# Designing a minibinder against a Burkholderiaceae antitoxin domain

The target is the Antitoxin Xre/MbcA/ParS-like toxin-binding domain-containing protein from Burkholderiaceae.

Target sequence: MFKNQLWRVIGVSTILNLDLPALHQEGENLRKRIRRQSKLRTHEDAIQSESANAERHALVDHGKLLRMEDYIGAAGVTEKKLSKSLASGKVFSVELEGEVYIPGFFLSPMIHHNDFAKVIRSLGDISGWSRWDFFTTPAETLGGSTPLQFLAIKKVKPVLKAAGEFAKR

Starting binder: SEEEIERIVDAVARFIEEGMSEEVAEELAKDLSEEEIEEIAKRVLKRRGADPDDPIDVEIMRGVVKLAIRRAKEYLEARR

In silico complex, binder last:
């Protein structure tokens, strides 16, 4: 489902080009209206963030995001090995209300570890939540499938191309 | 039927490992209910050593089964 993608599309900021050097009463009225619009958009962004946080908590509740210690146990790795994997970009984490989680899909036997690392590298230096969104959101360039689904059938190149384009935003 | 389900499971497994072929496409080009797709997905997961009740893997594999079916129908139509 594209809730985050739809939100980003809808959240297009209004570009205001104001020639404010001629500011008398009319300029002050225009500046005041621009500030009200900016504050309204900030309020809408806060509402969207609260909805996103509720969805993110559901991911934890449903076991799609694992606490660090739960991931270590399930993956059969040491804390040191996990730290190295995070630092080298073989896995990534997300943060929710100060707690760190690892996506459970890294435990899937259907997807090769090297393929995850390649896609993470192509996504570049973006937030963990943006990486999560990329992997889990159906994409038109993938025929409505998610990147995870394409990786599960070993179709890595289309995912790498999509990741590079996702990173350019 | 149980026999048909197992042939479809075999075809999905072959699609994943080898890609589409005429033999695979003929087994996969079917209209299946969501319940049948989930059953096939769980059986493919089990064969691959995954937990058939893992919600993450089930969601991924259901999507793979749907993709395989769509690709099979397209494959056969392109040949006709």
């Amino acid at each position: 489902m594209f809730k985050n993608q739809l939100w980003r599309v809808i959240g297009v900021s209004t570009i205001l080009n104001l020639d404010l050097p001629a500011l008398h009463q009319e300029g002050e009225n225009l500046r005041k209206r621009i500030r009200r619009q900016s504050k309204l958009r900030t309020h809408e962004d806060a509402i969207q963030s609260e909805s996103a946080n509720a969805e993110r908590h559901a991911l934890v509740d449903h076991g799609k995001l694992l606490r660090m210690e739960d991931y270590i146990g399930a993956a059969g790795v040491t804390e040191k090995k996990l730290s190295k994997s995070l630092a080298s970009g073989k896995v990534f984490s997300v943060e929710l209300e100060g707690e760190v989680y690892i996506p459970g899909f890294f435990l899937s036997p259907m997807i090769h570890h090297n393929d995850f690392a390649k896609v993470i590298r192509s996504l570049g230096d973006i937030s963990g939540w943006s990486r999560w969104d990329f992997f889990t959101t159906p994409a038109e360039t993938l025929g409505g499938s998610t990147p995870l689904q394409f990786l599960a059938i070993k179709k890595v190149k289309p995912v790498l191309k999509a990741a590079g384009e996702f990173a350019k935003r | 039927s149980e026999e048909e389900i197992e042939r479809i499971v075999d075809a999905v497994a072959r699609f994943i490992e080898e890609g589409m072929s005429e033999e695979v496409a003929e087994e996969l080009a079917k209209d299946l209910s969501e319940e049948e797709i989930e059953e096939i997905a769980k059986r493919v997961l089990k064969r691959r050593g995954a937990d058939p009740d893992d919600p993450i893997d089930v969601e991924i594999m259901r999507g793979v089964v749907k993709l395989a079916i769509r690709r099979a129908k397209e494959y056969l139509e392109a040949r006709r």

All structures and binding changes here are computational predictions, not measurements.

## Step 1: F15Y + E27R + I56V

How do these swaps affect the starting binder, our first template?

Result: The modelled interaction gets much weaker, and the template stays. Binder F15 originally rests on target I153, and I56 on target K64, G104 and F105, while E27 has no consistent partner. The variant has no reliable placement, so the cause is unclear.

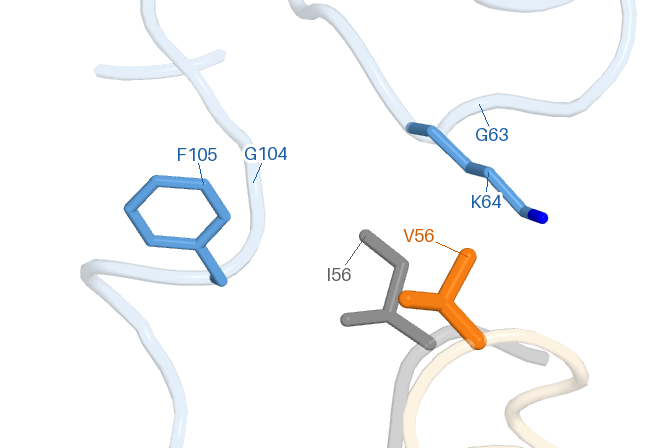
I56V beside target K64, G104 and F105, with the old side chain gray, the new one orange and the target blue. These views use one predicted model apiece and draw its polar contacts as dashes; the text follows the consensus of the predictions, so the two can differ.

## Step 2: L45F + A50T + R71T

What follows from swapping helix 3, a loop and helix 4 together?

Result: Modelled binding weakens, so nothing carries forward. In the template, L45 lies against target M110, while A50 and R71 only graze target P109 and F150. Phenylalanine may crowd M110, but the variant's position is too uncertain to tell.

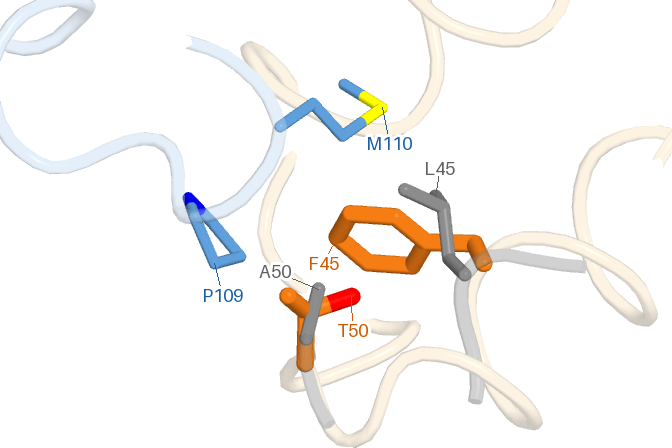
L45F and A50T near target P109 and M110.

## Step 3: E17G + P55S + G63L

What if the binder's glycine and proline pattern changes?

Result: The swaps are dropped, with a much weaker modelled interaction. Glycine cannot keep E17's salt bridge to target K154, and leucine adds bulk where binder G63 skims target Q149. P55 only brushes target H62. No dependable pose emerges to separate these effects.

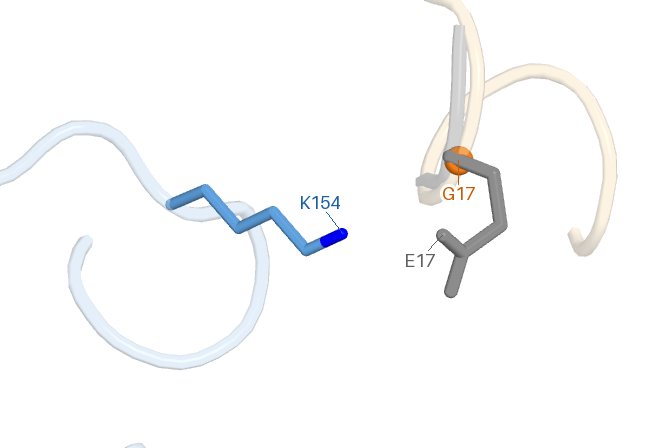
E17G and target K154.

## Step 4: R71Q

What does a neutral side chain do at this helix 4 position?

Result: The modelled interaction gets much stronger, and this becomes the template. R71 grazes target F150, whereas Q71 grazes target K155. Such light contacts explain little, but removing a positive charge near that lysine plausibly relieves repulsion.

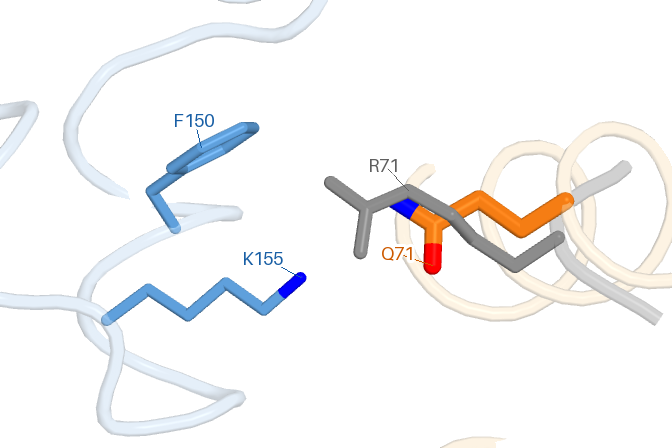
R71Q with target F150 and K155.

## Step 5: F15I + R70E + Q71R

How does the template respond to these swaps in helices 1 and 4?

Result: Modelled binding is much weaker, and the template holds. Glutamate cannot donate R70's hydrogen bond to the target G143 backbone, and arginine restores positive charge near target K155. F15's contact with target I153 is also at stake. With no trustworthy pose, each remains only a suspect.

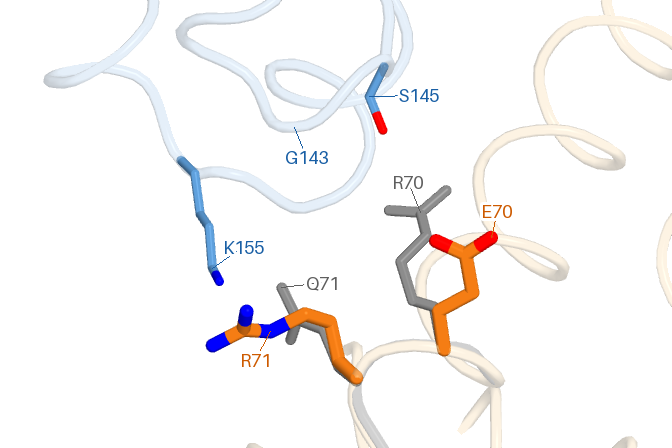
R70E and Q71R near target G143, S145 and K155.

## Step 6: F15Y + D54N + I56V

What happens when two earlier swaps return alongside a loop swap?

Result: A stronger modelled interaction makes this the template. Y15 still meets target I153, and V56 keeps target K64 and F105 but leaves G104. Neither residue at 54 has a steady partner. Binder D57 gains packing against target S108, while I60 loses target Q149.

These shifts single out no cause. They do show that F15Y and I56V, both in step 1, are tolerated here, with Q71 and N54 present and E27 intact.

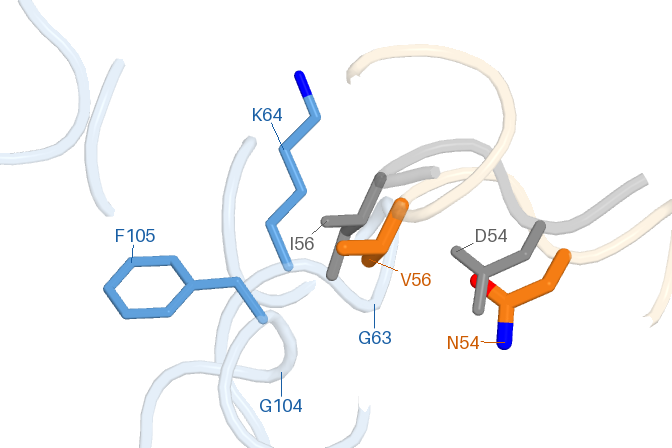
I56V and D54N, with target K64, G104 and F105.

## Step 7: Y15F + V56I + Q71R

Is N54 enough when the other positions revert?

Result: The modelled interaction gets weaker, so the reversions are discarded. F15 has no steady hold on target I153, I56 regains target G104, and R71 turns from target K155 to F150. D54N alone therefore cannot match the template, and the loss fits step 4's preference against R71.

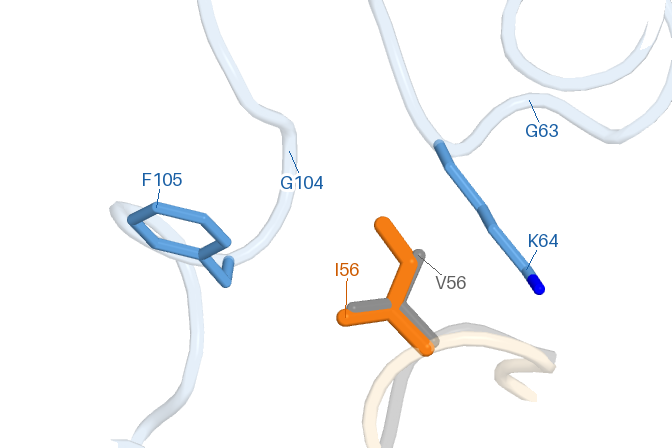
V56I beside target K64, G104 and F105.

## Step 8: L67P

What does proline do within helix 4?

Result: Modelled binding becomes much weaker, and L67 stays. Leucine nestles against target F150 and I153, whereas the variant finds no convincing placement. Proline probably both removes that hydrophobic contact and distorts the helix, since it lacks a backbone NH.

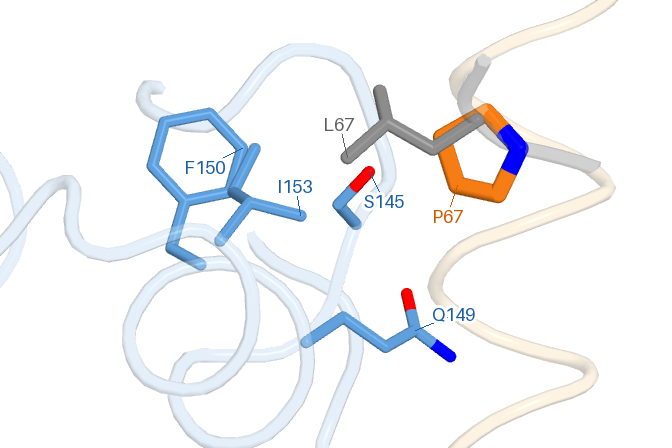
L67P facing target S145, Q149, F150 and I153.

## Step 9: Y15L + R48Q + Q71M

How do leucine, glutamine and methionine fare at these positions?

Result: The modelled interaction strengthens, giving a new template. L15 gives up steady contact with target I153, but M71 now lies against it, where Q71 only grazed target K155. Position 48 still just brushes target M110, and binder L67 gains target Q149. Flexible, nonpolar methionine plausibly suits I153, though no variant isolates its contribution.

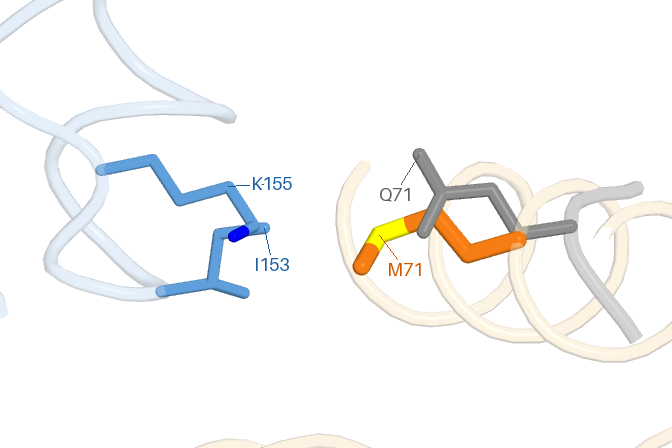
Q71M with target I153 and K155.

## Step 10: I60F + V64M + R70Q

What comes of reshaping the face of helix 4?

Result: The template remains, as modelled binding is much weaker. I60 sits on target M110, V64 on target Q149 and I153, and R70 now hydrogen-bonds to target S145. Larger residues may overfill the contact, and glutamine may fall short of S145, but the variant's pose is unresolved.

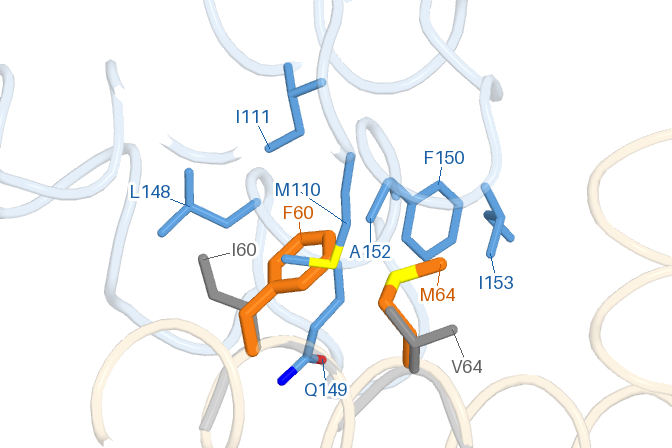
I60F and V64M near target M110, Q149 and I153.

## Step 11: I16H + L45Y + G63Q

How do larger, more polar side chains behave here?

Result: They give a much weaker modelled interaction and are not kept. I16 lightly touches target A152, I153 and K154, L45 lies on target M110, and binder G63 skims target Q149. Crowding is possible, although no reliable pose confirms it.

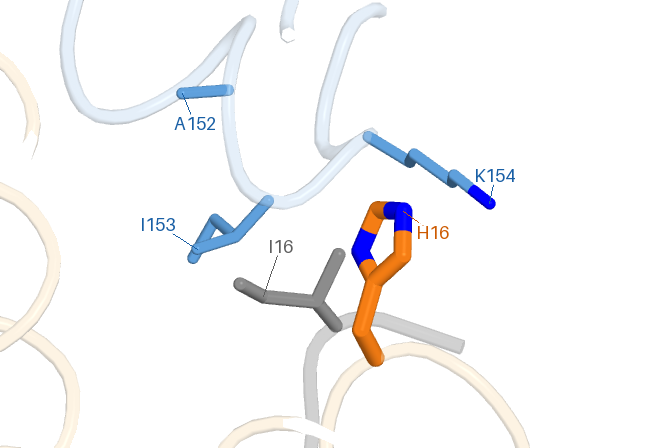
I16H beside target A152, I153 and K154.

## Step 12: V56L + G63E + L67M

What do two hydrophobic exchanges and an added charge do?

Result: Modelled binding gets much weaker, leaving the template unchanged. V56 fits against target K64 and F105, and L67 spans target S145, Q149, F150 and I153. The variant cannot be placed reliably. As in steps 3 and 11, a side chain at binder 63 may lack room, but it is never tested alone.

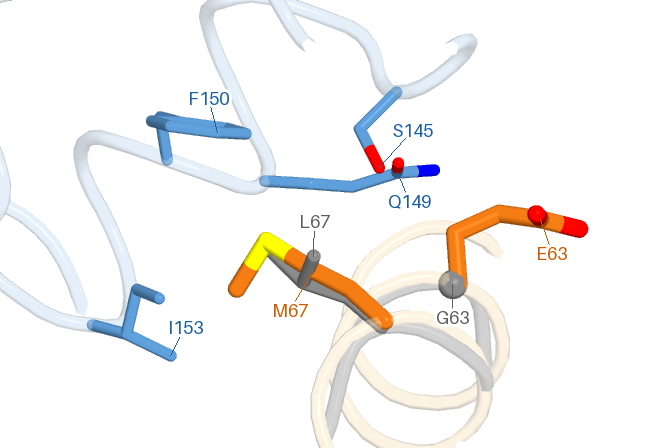
L67M and G63E near target S145, Q149, F150 and I153.

## Step 13: Q48E + V56T + M71L

Are side chains of similar size interchangeable?

Result: This set makes the modelled interaction much weaker and is set aside. Glutamate adds charge near target M110, threonine puts a hydroxyl where V56 meets target F105, and leucine branches where M71 reaches target I153. The pose is uncertain, so blame cannot be assigned.

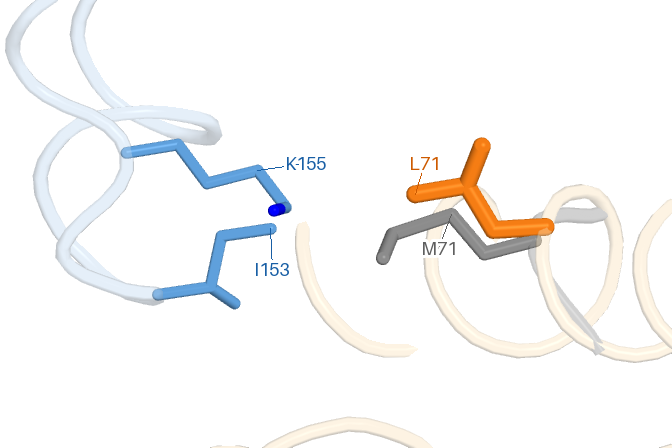
M71L with target I153 and K155.

## Step 14: I16R

What does a long, charged residue do in helix 1?

Result: Modelled binding is much weaker, so I16 stays. Where isoleucine makes only light contact, R16 hydrogen-bonds to the backbone of target M110 and A152 and leans on I153. Meanwhile, binder D57 loses packing with target S108, and V64 with target I153. The new bonds seem to come at the expense of helix 4's fit.

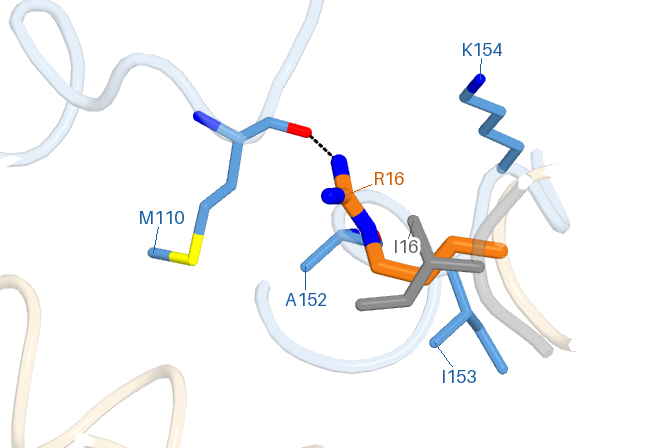
I16R with target M110, A152, I153 and K154.

## Step 15: M61R + V64N + L67M

What if helix 4 becomes more polar?

Result: The modelled interaction is much weaker, and the template stands. M61 lies against target M110, while V64 and L67 cover target I153. Arginine and asparagine probably suit these nonpolar partners poorly, though the variant yields no dependable pose.

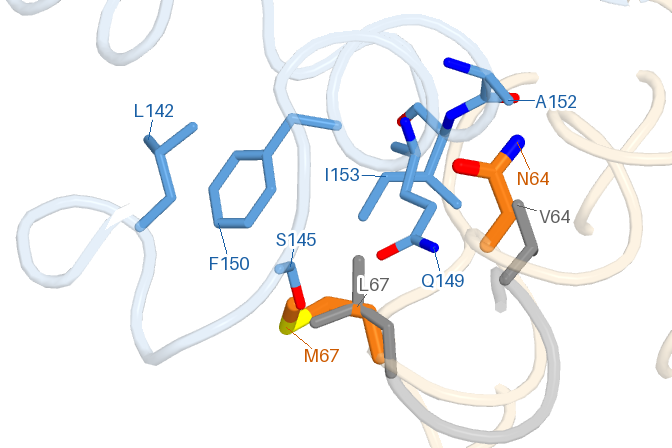
L67M and V64N near target Q149, F150 and I153.

## Step 16: I16M + L67P + R70K

How does proline at 67 fare with two conservative swaps?

Result: Much weaker modelled binding rules out this set, and no clear placement emerges. L67P alone has a similar effect in step 8, so we learn little about methionine near target A152 or lysine replacing R70's bond to target S145.

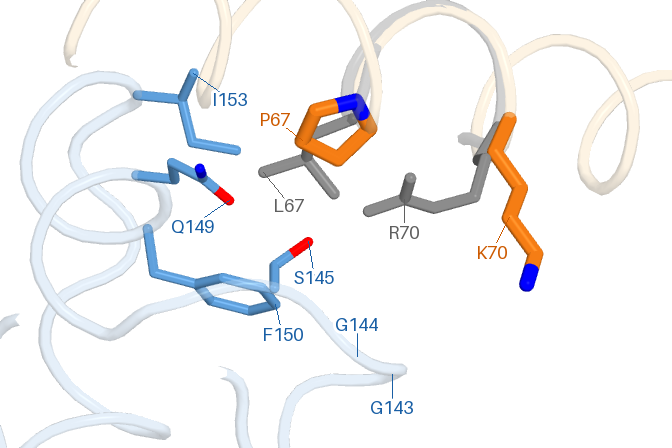
L67P and R70K near target S145, F150 and I153.

## Step 17: I16T

What does a smaller, polar residue do at position 16?

Result: The modelled interaction gets much weaker, and isoleucine is retained. T16 grazes the same target residues, A152, I153 and K154, so contacts do not explain the loss. Isoleucine's shape and nonpolar bulk may support the binder's own fold, which would also fit step 14.

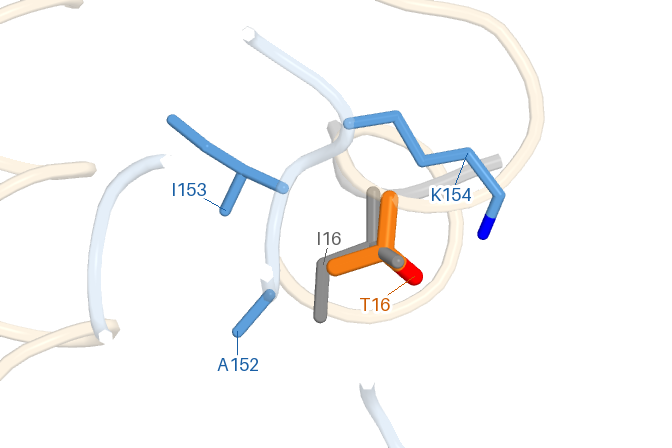
I16T beside target A152, I153 and K154.

## Step 18: Q48Y + V56I + L67A

What happens when two side chains grow and another shrinks?

Result: Modelled binding weakens greatly, and the template is kept. Tyrosine adds bulk near target M110, and isoleucine returns beside target K64 and F105. Alanine probably cannot cover L67's patch around target F150 and I153, but without a reliable pose this remains an inference.

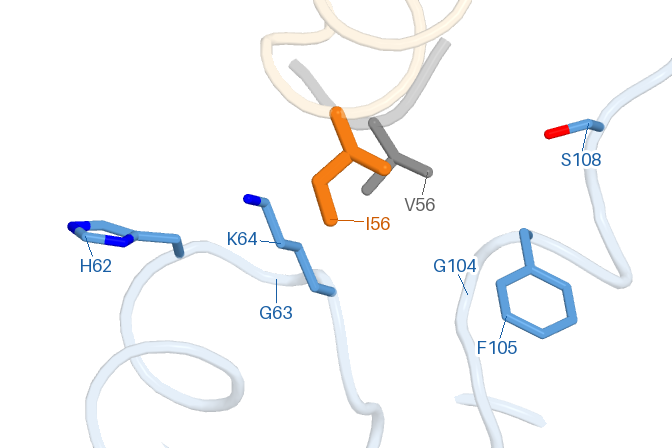
V56I near target K64, G104 and F105.

## The final design

The best design comes from step 9 and carries F15L + R48Q + D54N + I56V + R71M. Its modelled interaction is much stronger than the starting binder's, and its interface is predicted with confidence.

Final binder: SEEEIERIVDAVARLIEEGMSEEVAEELAKDLSEEEIEEIAKRVLKRQGADPDNPVDVEIMRGVVKLAIRMAKEYLEARR

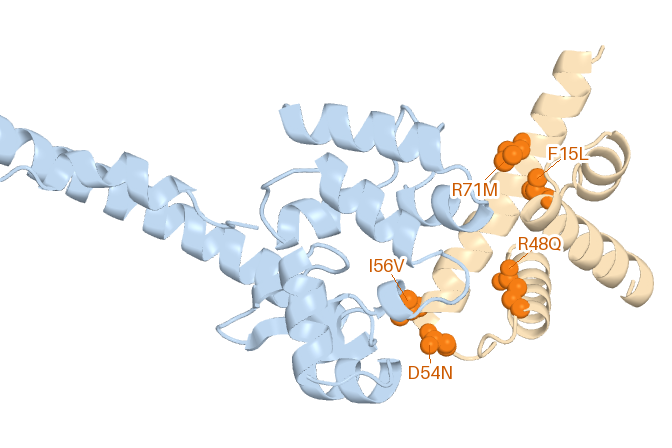
The final complex, with the target pale blue, the binder pale orange and side chains that differ from the start as orange spheres.

## What this target wants

The predictions favor an unbroken helix 4 with an aliphatic face. Binder V64, L67 and M71 gather around target I153, with L67 also covering F150. Binder I60 and M61, joined by L45 from helix 3, meet target M110, and compact V56 sits against target K64 and F105.

Polar contacts flank this face: binder D57 hydrogen-bonds to target S108, R70 to target S145, and E59 forms a salt bridge with target K64.

Single swaps give the firmest guidance. The predictions favor neutral glutamine over arginine at binder 71, near target K155, and isoleucine over arginine or threonine at 16, and they strongly disfavor proline at 67. Combined swaps suggest, less firmly, keeping glycine at binder 63 and avoiding aromatic residues at 45 and 60 or polar ones at 61 and 64.